Researcher: The target is a flavodoxin from the Bacteroidota/Chlorobiota group, a small electron-transfer protein. The site is a strongly acidic surface with a few aromatic side chains, and the binder is a 64-residue minibinder with two helices.

The target sequence is: MENIALFYGSETGVTDDITRDFVSLWEQDTLDLMEIGDATVTDFKKYEKLIFGLSTWYDGDLQSDWEDFFDDFKTIDFTNKTVAIFGLGDQVAYAEYFVDGIGILAKEVLKNGGKIIGYWPTKGYQHTNSVAISEENTELFYGLAIDEDNEHQLTDERLNTWISQIKKEFQSTEAESKAAV

The starting binder is: RRRLTWEEKREYKELYESIYEQARELARERARARGRDGRGFDRKDFRYYYRRLVRRLRRRGFLR

Predicted structure:
């Protein structure tokens, strides 16, 4: 039974609250929780399954602790690692940059040999542009988009749906890896 | 930490947005003082001013 690392970064505390909700809804003692501001590259090496959580700020910037770590993040070899990402943004006030942090991290994971799971529909959001939109399929974000500013009432349903989805996708990836041996 | 109230969520977002803009302006002023044109700035200068402004508001009790 391999544990999953959840690395997260929060500016105002909203992502901290959502991460706490995520852990509660996960209901299993399989998450190793770590603030990205306390992480090192070595902490990532220990895990084949990872979840990232972050907010996007202003003109599409990573949350500040993620930004501080990003040079180190770019050095990580994601070969044989499977990653799911959730991100917070404001689809109205920052419609051109909605949850860009999801896309920034996802693209680096893919560039460094990793697999992304937890793709999420773009349908139903009011964004005008986002780096988080999958280059391969524009109907999908690379990860779960959460908007606590404009539609916080949808967050619990979105978290529950996405958690169920990525649990299945983590299992499918593990089965594929074993079959390829 | 305890869950944010709705008032805190709104207030903190507004404060961080204001800090973000102030830090960008300070970084632009520094770039201009160094003889650079335009509206650009060094990202390291921005990060320095941003963190300094956040720390100041925390010390004064406006942020937790």
């Amino acid at each position: 039974m391999e544990n999953i690392a959840l690395f997260y970064g929060s500016e105002t505390g909203v992502t901290d609250d959502i991460t706490r909700d995520f852990v509660s809804l996960w209901e299993q003692d399989t998450l190793d929780l770590m603030e990205i501001g306390d992480a090192t590259v070595t902490d990532f090496k220990k895990y084949e399954k990872l979840i990232f959580g972050l907010s996007t700020w202003y003109d599409g910037d990573l949350q500040s602790d993620w930004e501080d770590f990003f040079d180190d993040f770019k050095t990580i070899d994601f070969t044989n690692k499977t990653v799911a990402i959730f991100g917070l943004g404001d689809q109205v006030a920052y419609a051109e940059y909605f949850v860009d942090g999801i896309g920034i991290l996802a693209k680096e994971v893919l560039k460094n040999g990793g697999k992304i799971i937890g793709y999420w529909p773009t349908k139903g959001y009011q964004h005008t542009n986002s780096v988080a939109i999958s280059e391969e399929n524009t109907e999908l974000f690379y990860g779960l988009a959460i908007d606590e500013d404009n539609e916080h009432q949808l967050t619990d349903e979105r978290l529950n749906t996405w958690i169920s989805q990525i649990k299945k996708e983590f299992q499918s990836t593990e089965a594929e890896s074993k079959a390829a041996v | 930490r305890r869950r944010l109230t709705w008032e805190e969520k709104r207030e903190y977002k507004e404060l961080y947005e204001s800090i973000y803009e102030q830090a960008r302006e300070l970084a632009r002023e520094r770039a201009r003082a160094r003889g650079r044109d335009g509206r650009g700035f060094d990202r390291k200068d921005f990060r320095y001013y941003y963190r300094r402004l956040v720390r100041r508001l925390r010390r004064r009790g406006f942020l937790r």

Which target residues make up the site?

Modeller: Trp57, Tyr58 and Tyr94 form an aromatic patch, with Asp59, Asp61 and Asp90 nearby. A loop runs from Glu11 to Gly13, followed by a helix bearing Val14 and Asp17. Another acidic stretch runs from Ser64 to Asp71, and Glu148 and Asp149 lie in a further loop. All structures and outcomes here are computed, and none comes from an assay. Each variant is compared with the parent, meaning the best design so far.

Researcher: What does Y50W do in the binder's second helix?

Modeller: The predicted effect is negative. Tryptophan lies against the target's Glu11 and hydrogen-bonds to it, just as tyrosine does. Elsewhere, binder Tyr20 gains contact with target Trp57, while binder Tyr12 and Arg24 lose their packing against target Thr12 and Tyr58. The larger ring may nudge the first helix out of place.

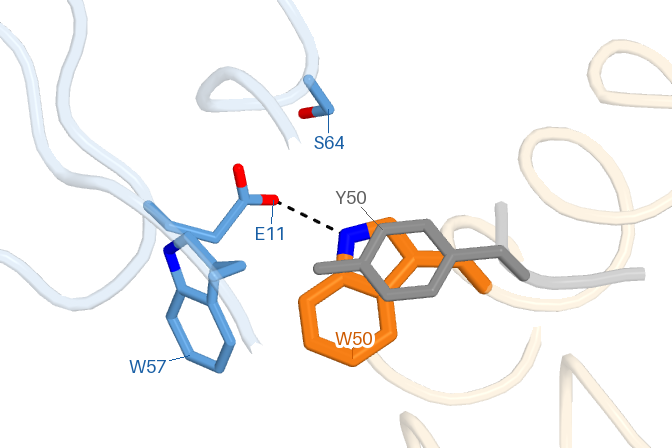
Y50W near target Glu11, Trp57 and Ser64, with the old side chain in gray, the new one in orange and target residues in blue. These views use one predicted model apiece and draw its polar contacts as dashes; the discussion ignores those that don't recur across predictions.

Researcher: And Y20D, in the first helix?

Modeller: It is expected to reduce affinity sharply, and the binder has no reliable placement. In the parent, Tyr20 rests against the target's Tyr58 and Asp61 and hydrogen-bonds to Asp61. Aspartate removes the ring and brings a negative charge toward another carboxylate, probably adding repulsion to the lost packing.

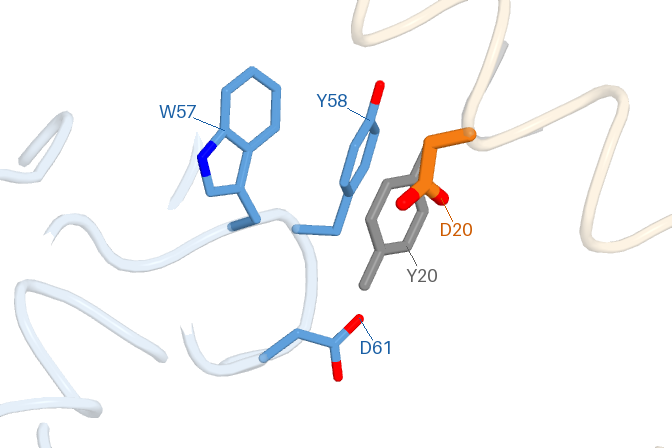
Y20D beside target Trp57, Tyr58 and Asp61.

Researcher: How about L4A, in the binder's N-terminal loop?

Modeller: The predicted effect is strongly negative, with no dependable bound structure. Leu4 covers the target's Gly13 and Val14, and its backbone hydrogen-bonds to target Asp17. Alanine could still make that bond, so the missing hydrophobic bulk is the likelier cause.

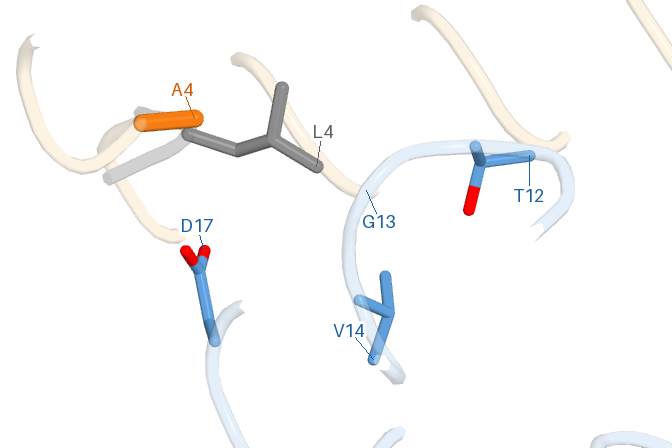
L4A with target Thr12, Gly13, Val14 and Asp17.

Researcher: What happens next door, with R3P?

Modeller: This mutation is expected to enhance affinity, and the variant becomes the parent. Arg3 touches the target's Asp17 and forms a salt bridge with its Asp21, whereas proline makes no lasting target contact. The binder shifts, so that its Lys9 pairs with target Asp17 and its Lys13 and Glu17 meet target Trp57. Binder Arg1 loses its backbone bond to target Arg20, and binder Leu4 lets go of target Gly13 and Asp17. Proline restricts the backbone, which may favor a placement where the first helix sits better against the target.

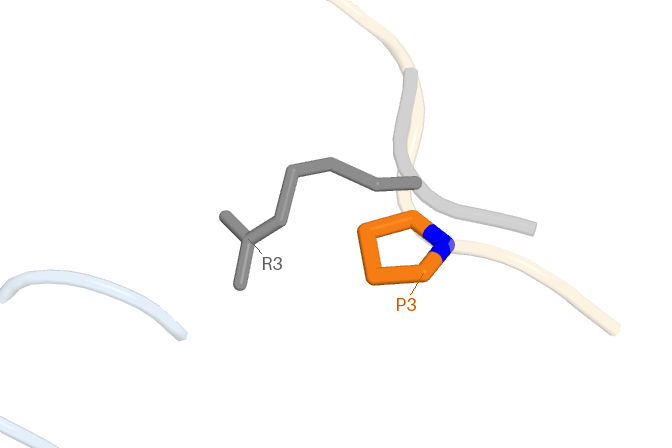
R3P, with the old binder laid onto the new pose and no target residue close enough to draw.

Researcher: With Pro3 in place, what does E21R do in the first helix?

Modeller: A large reduction in affinity is predicted, and the binding mode becomes uncertain. Binder Glu21 lies against the target's Tyr58. A positive charge might seem suited to an acidic target, but the local partner is an aromatic ring. The longer arginine may fit poorly there, or repel the binder's own Arg24.

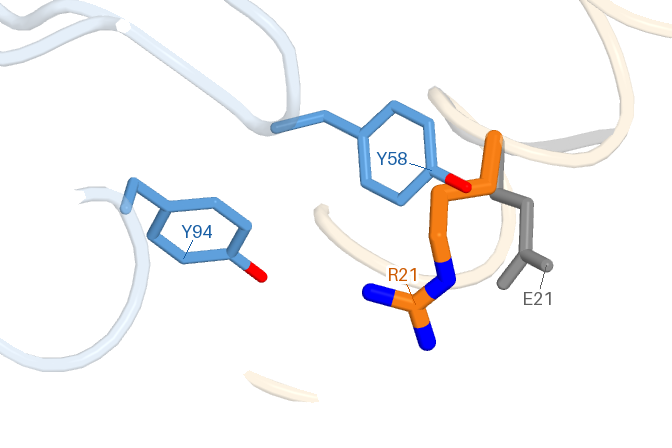
E21R laid onto the parent's pose, near target Tyr58 and Tyr94.

Researcher: F46Y adds a hydroxyl in the second helix. How does it fare?

Modeller: Its predicted effect is strongly negative. Phe46 sits against the target's Glu67, and tyrosine trades that for a hydrogen bond to target Asp61. Binder Arg24 stops packing against Asp61, binder Arg43 leaves target Phe70, and binder Arg47 loses its bond to the Glu67 backbone. Arg43 picks up that backbone bond and a salt bridge to target Asp71, and binder Lys9 reaches target Val14. These gains apparently fail to repay the disturbed packing.

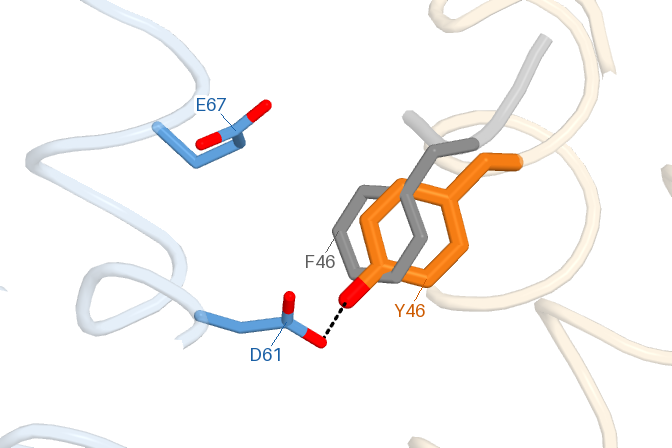
F46Y with target Asp61 and Glu67.

Researcher: What about K9Y, near the start of the first helix?

Modeller: Affinity is expected to fall steeply, and no trustworthy complex emerges. Binder Lys9 forms a salt bridge with the target's Asp17. Tyrosine is neutral and more rigid, so it cannot replace that charge pair and may also crowd the neighboring target loop.

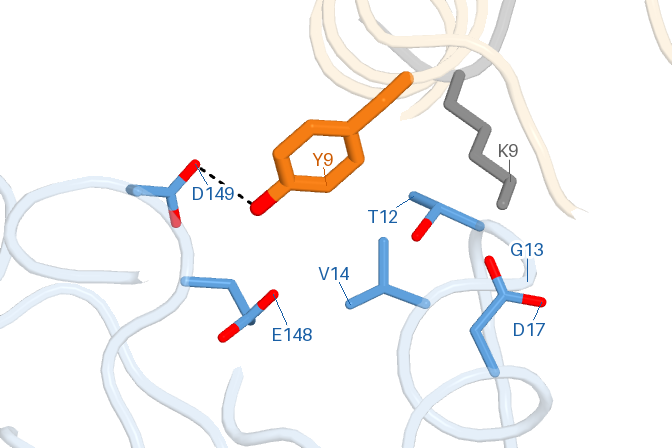
K9Y near target Thr12, Gly13, Val14, Asp17, Glu148 and Asp149.

Researcher: And Y12M, a turn along that helix?

Modeller: The predicted effect is negative, and large. Binder Tyr12 only grazes the target's Thr12, while methionine makes fuller contact. Binder Lys9, Tyr16 and Arg24 also gain interactions with target Val14, the Glu11 backbone and Asp59, respectively. However, binder Lys13 loses target Trp57, and binder Tyr20 loses its packing and hydrogen bond with target Glu11. Those losses may matter more, though the contacts alone do not explain so large a drop.

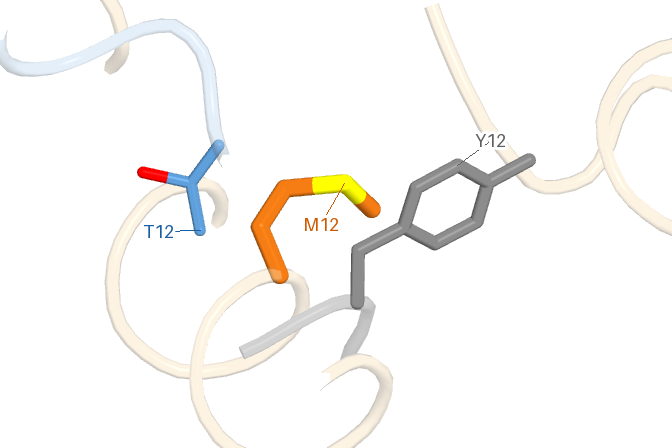
Y12M beside target Thr12.

Researcher: Does L4V change things in the N-terminal loop?

Modeller: It is expected to reduce affinity greatly, leaving the binder's position unresolved. In this parent, Leu4 rests against the target's Thr12. Valine is also hydrophobic, but it is shorter and branches closer to the backbone. Together with the alanine variant, this suggests that the position needs leucine's reach.

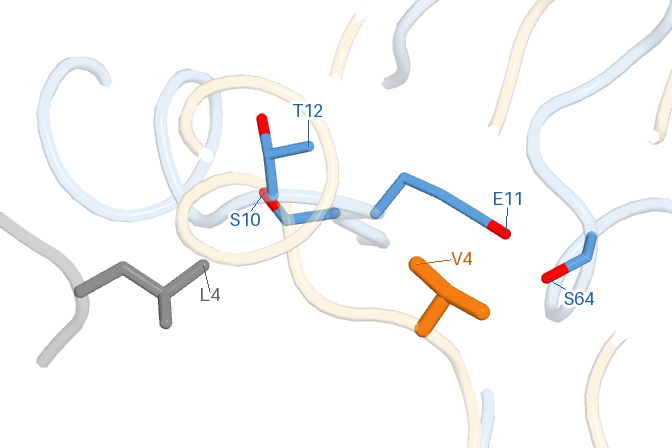
L4V laid onto the parent's pose, near target Ser10, Glu11, Thr12 and Ser64.

Researcher: What comes of R47H, in the second helix?

Modeller: A strongly negative effect is predicted, without a credible docked arrangement. Arg47 lies along the target's Glu67, hydrogen-bonds to its backbone, and forms salt bridges with Glu67 and Asp71. Histidine is shorter and mostly uncharged at neutral pH, so it probably cannot span those carboxylates.

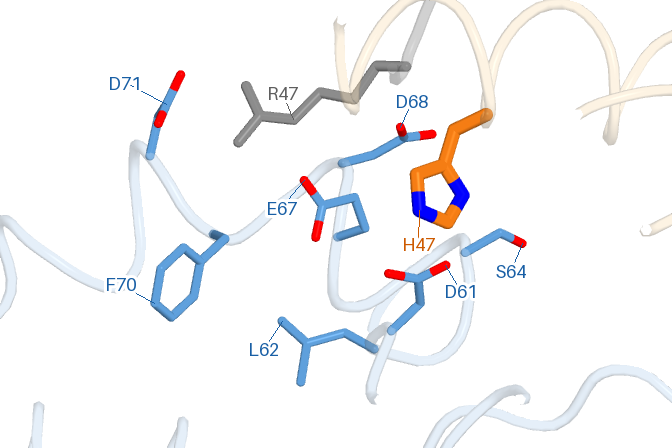
R47H with target residues including Glu67, Asp68, Phe70 and Asp71.

Researcher: And R43N, a turn earlier?

Modeller: This is expected to reduce affinity by a wide margin, and the model settles on no clear placement. Binder Arg43 pairs with the target's Glu67 and leans against its Phe70. Arginine offers both a charge and a long side chain for packing, and the small, neutral asparagine likely fails at both jobs.

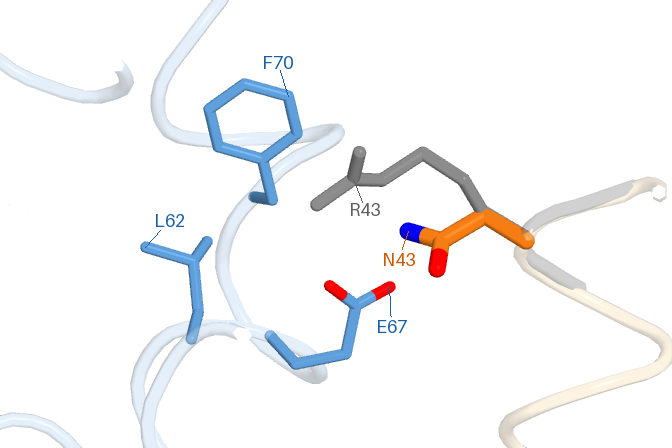
R43N laid onto the parent's pose, near target Leu62, Glu67 and Phe70.

Researcher: How does E17R fare in the middle of the first helix?

Modeller: The predicted effect is heavily negative, and the bound geometry is unreliable. Binder Glu17 nestles against the target's Trp57 and Tyr94 and hydrogen-bonds to Tyr94. Arginine is longer and a poor hydrogen-bond acceptor. Fit within this aromatic patch seems to count for more than the target's overall charge.

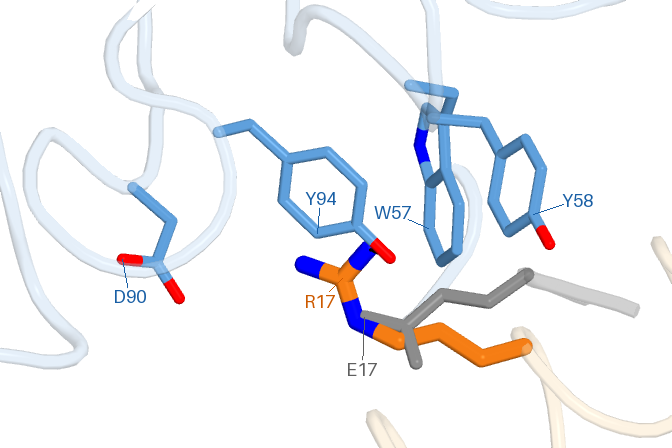
E17R among target Trp57, Tyr58, Asp90 and Tyr94.

Researcher: What about E21W?

Modeller: A large loss of affinity is expected, with no convincing complex. Tryptophan could in principle stack on the target's Tyr58, which binder Glu21 touches, but the prediction gives no support for that. Arginine and tryptophan both add bulk and remove the negative charge, and either change could be responsible.

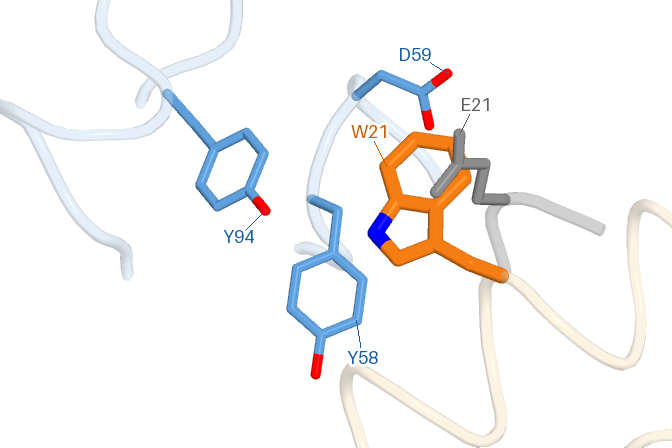
E21W near target Tyr58, Asp59 and Tyr94.

Researcher: What does reversing a charge with R47E do?

Modeller: Its predicted effect is severely negative, and the binder finds no well-defined position. The mutation removes Arg47's salt bridges to the target's Glu67 and Asp71 and points a carboxylate at them, presumably causing repulsion. Along with the histidine result, this argues for a long, positive side chain here.

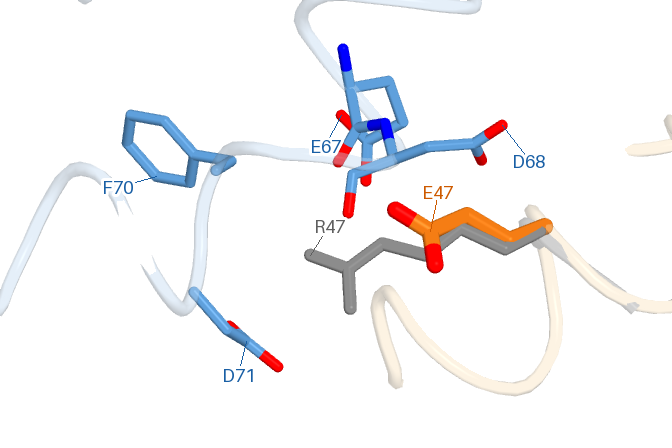
R47E laid onto the parent's pose, near target Glu67, Asp68, Phe70 and Asp71.

Researcher: And Y50V, in the same helix?

Modeller: Valine is expected to reduce affinity markedly, and the docking becomes uncertain. In this parent, Tyr50 hydrogen-bonds to the target's Glu11 and Ser64 and lies against Ser64. Valine has neither the reach nor a polar group. Tryptophan keeps the Glu11 bond in the starting design and still loses ground, so tyrosine's particular size and hydroxyl position probably both matter.

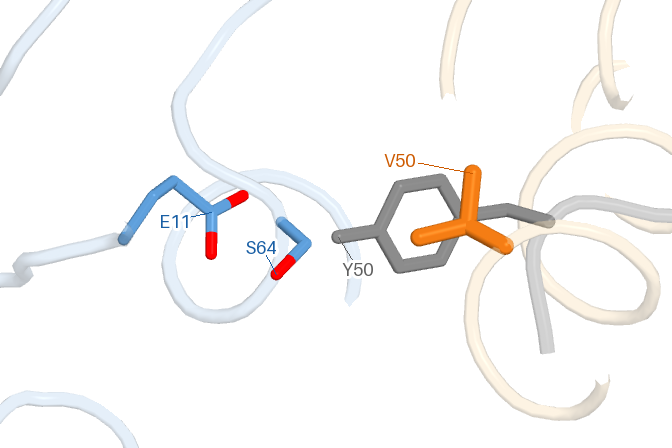
Y50V with target Glu11 and Ser64.

Researcher: What does Y20H do in the first helix?

Modeller: The predicted effect is positive, so this variant becomes the parent. Tyr20 touches the target's Glu11, Trp57, Tyr58 and Asp61, and hydrogen-bonds to Glu11 and the Ser64 backbone. Histidine gives up Glu11 and Ser64, keeps the remaining packing, and hydrogen-bonds to Asp61. Binder Arg24 exchanges its packing against Asp61 for a bond to the backbone of target Asp59. Unlike aspartate, histidine keeps a ring and can donate a hydrogen bond, and it may fit this space more comfortably than tyrosine.

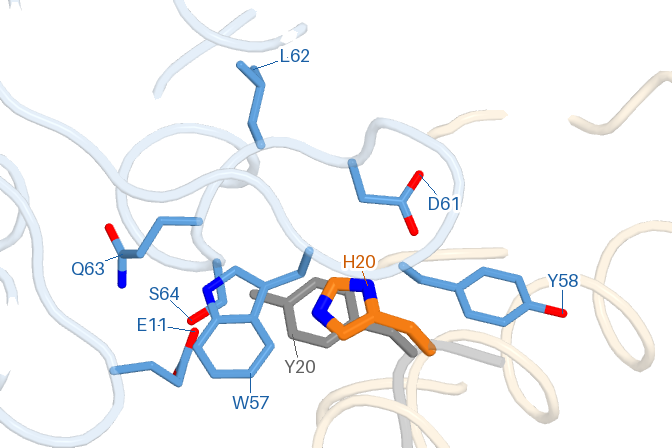
Y20H among target residues including Glu11, Trp57, Tyr58, Asp61 and Ser64.

Researcher: How does K9Y behave in the parent carrying His20?

Modeller: It is again expected to reduce affinity sharply, with no reliable binding mode. Here binder Lys9 touches the target's Gly13 as well as pairing with its Asp17. The same result in both backgrounds supports the inference that this spot needs a flexible, positive side chain.

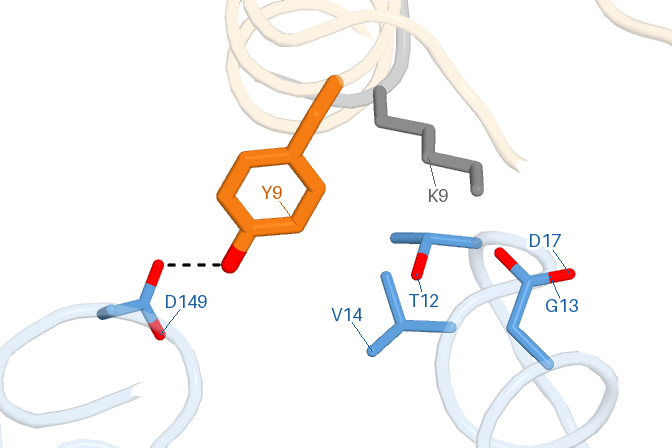
K9Y near target Thr12, Gly13, Val14, Asp17 and Asp149.

Researcher: Which design is best overall?

Modeller: It is the one carrying R3P+Y20H. Its predicted effect relative to the start is strongly positive, and its interface is modelled with confidence.

Its sequence is: RRPLTWEEKREYKELYESIHEQARELARERARARGRDGRGFDRKDFRYYYRRLVRRLRRRGFLR

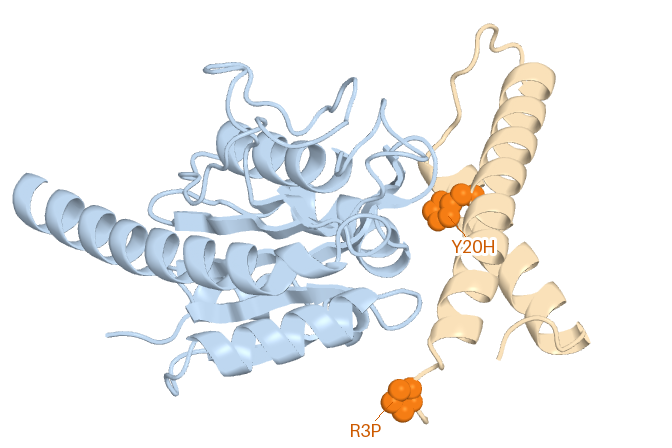
The final complex, with the target in pale blue, the binder in pale orange and the side chains changed by R3P+Y20H as orange spheres.

Researcher: So what does this target want from a binder?

Modeller: The predictions favor positive side chains directly opposite its carboxylates. Binder Lys9 pairs with target Asp17, Arg43 with Glu67, and Arg47 with Glu67 and Asp71. Binder Lys13, Arg24 and Arg51 also form salt bridges, though no variant tests them.

At the target's aromatic patch, close fit seems to matter most. The predictions favor glutamates at binder positions 17 and 21, and a compact ring at 20 that can hydrogen-bond to target Asp61. They also prefer binder Leu4 and Tyr12 by target Thr12, Phe46 against target Glu67, and Tyr50 by target Glu11 and Ser64. Proline at binder position 3 appears to help indirectly, through the binder's placement.

They argue against acids facing the target's carboxylates, against shortening Leu4 or the interface arginines, and against bulkier replacements for the glutamates at the aromatic patch. An added hydrogen bond or closer contact is worth little in these models if the surrounding packing is lost.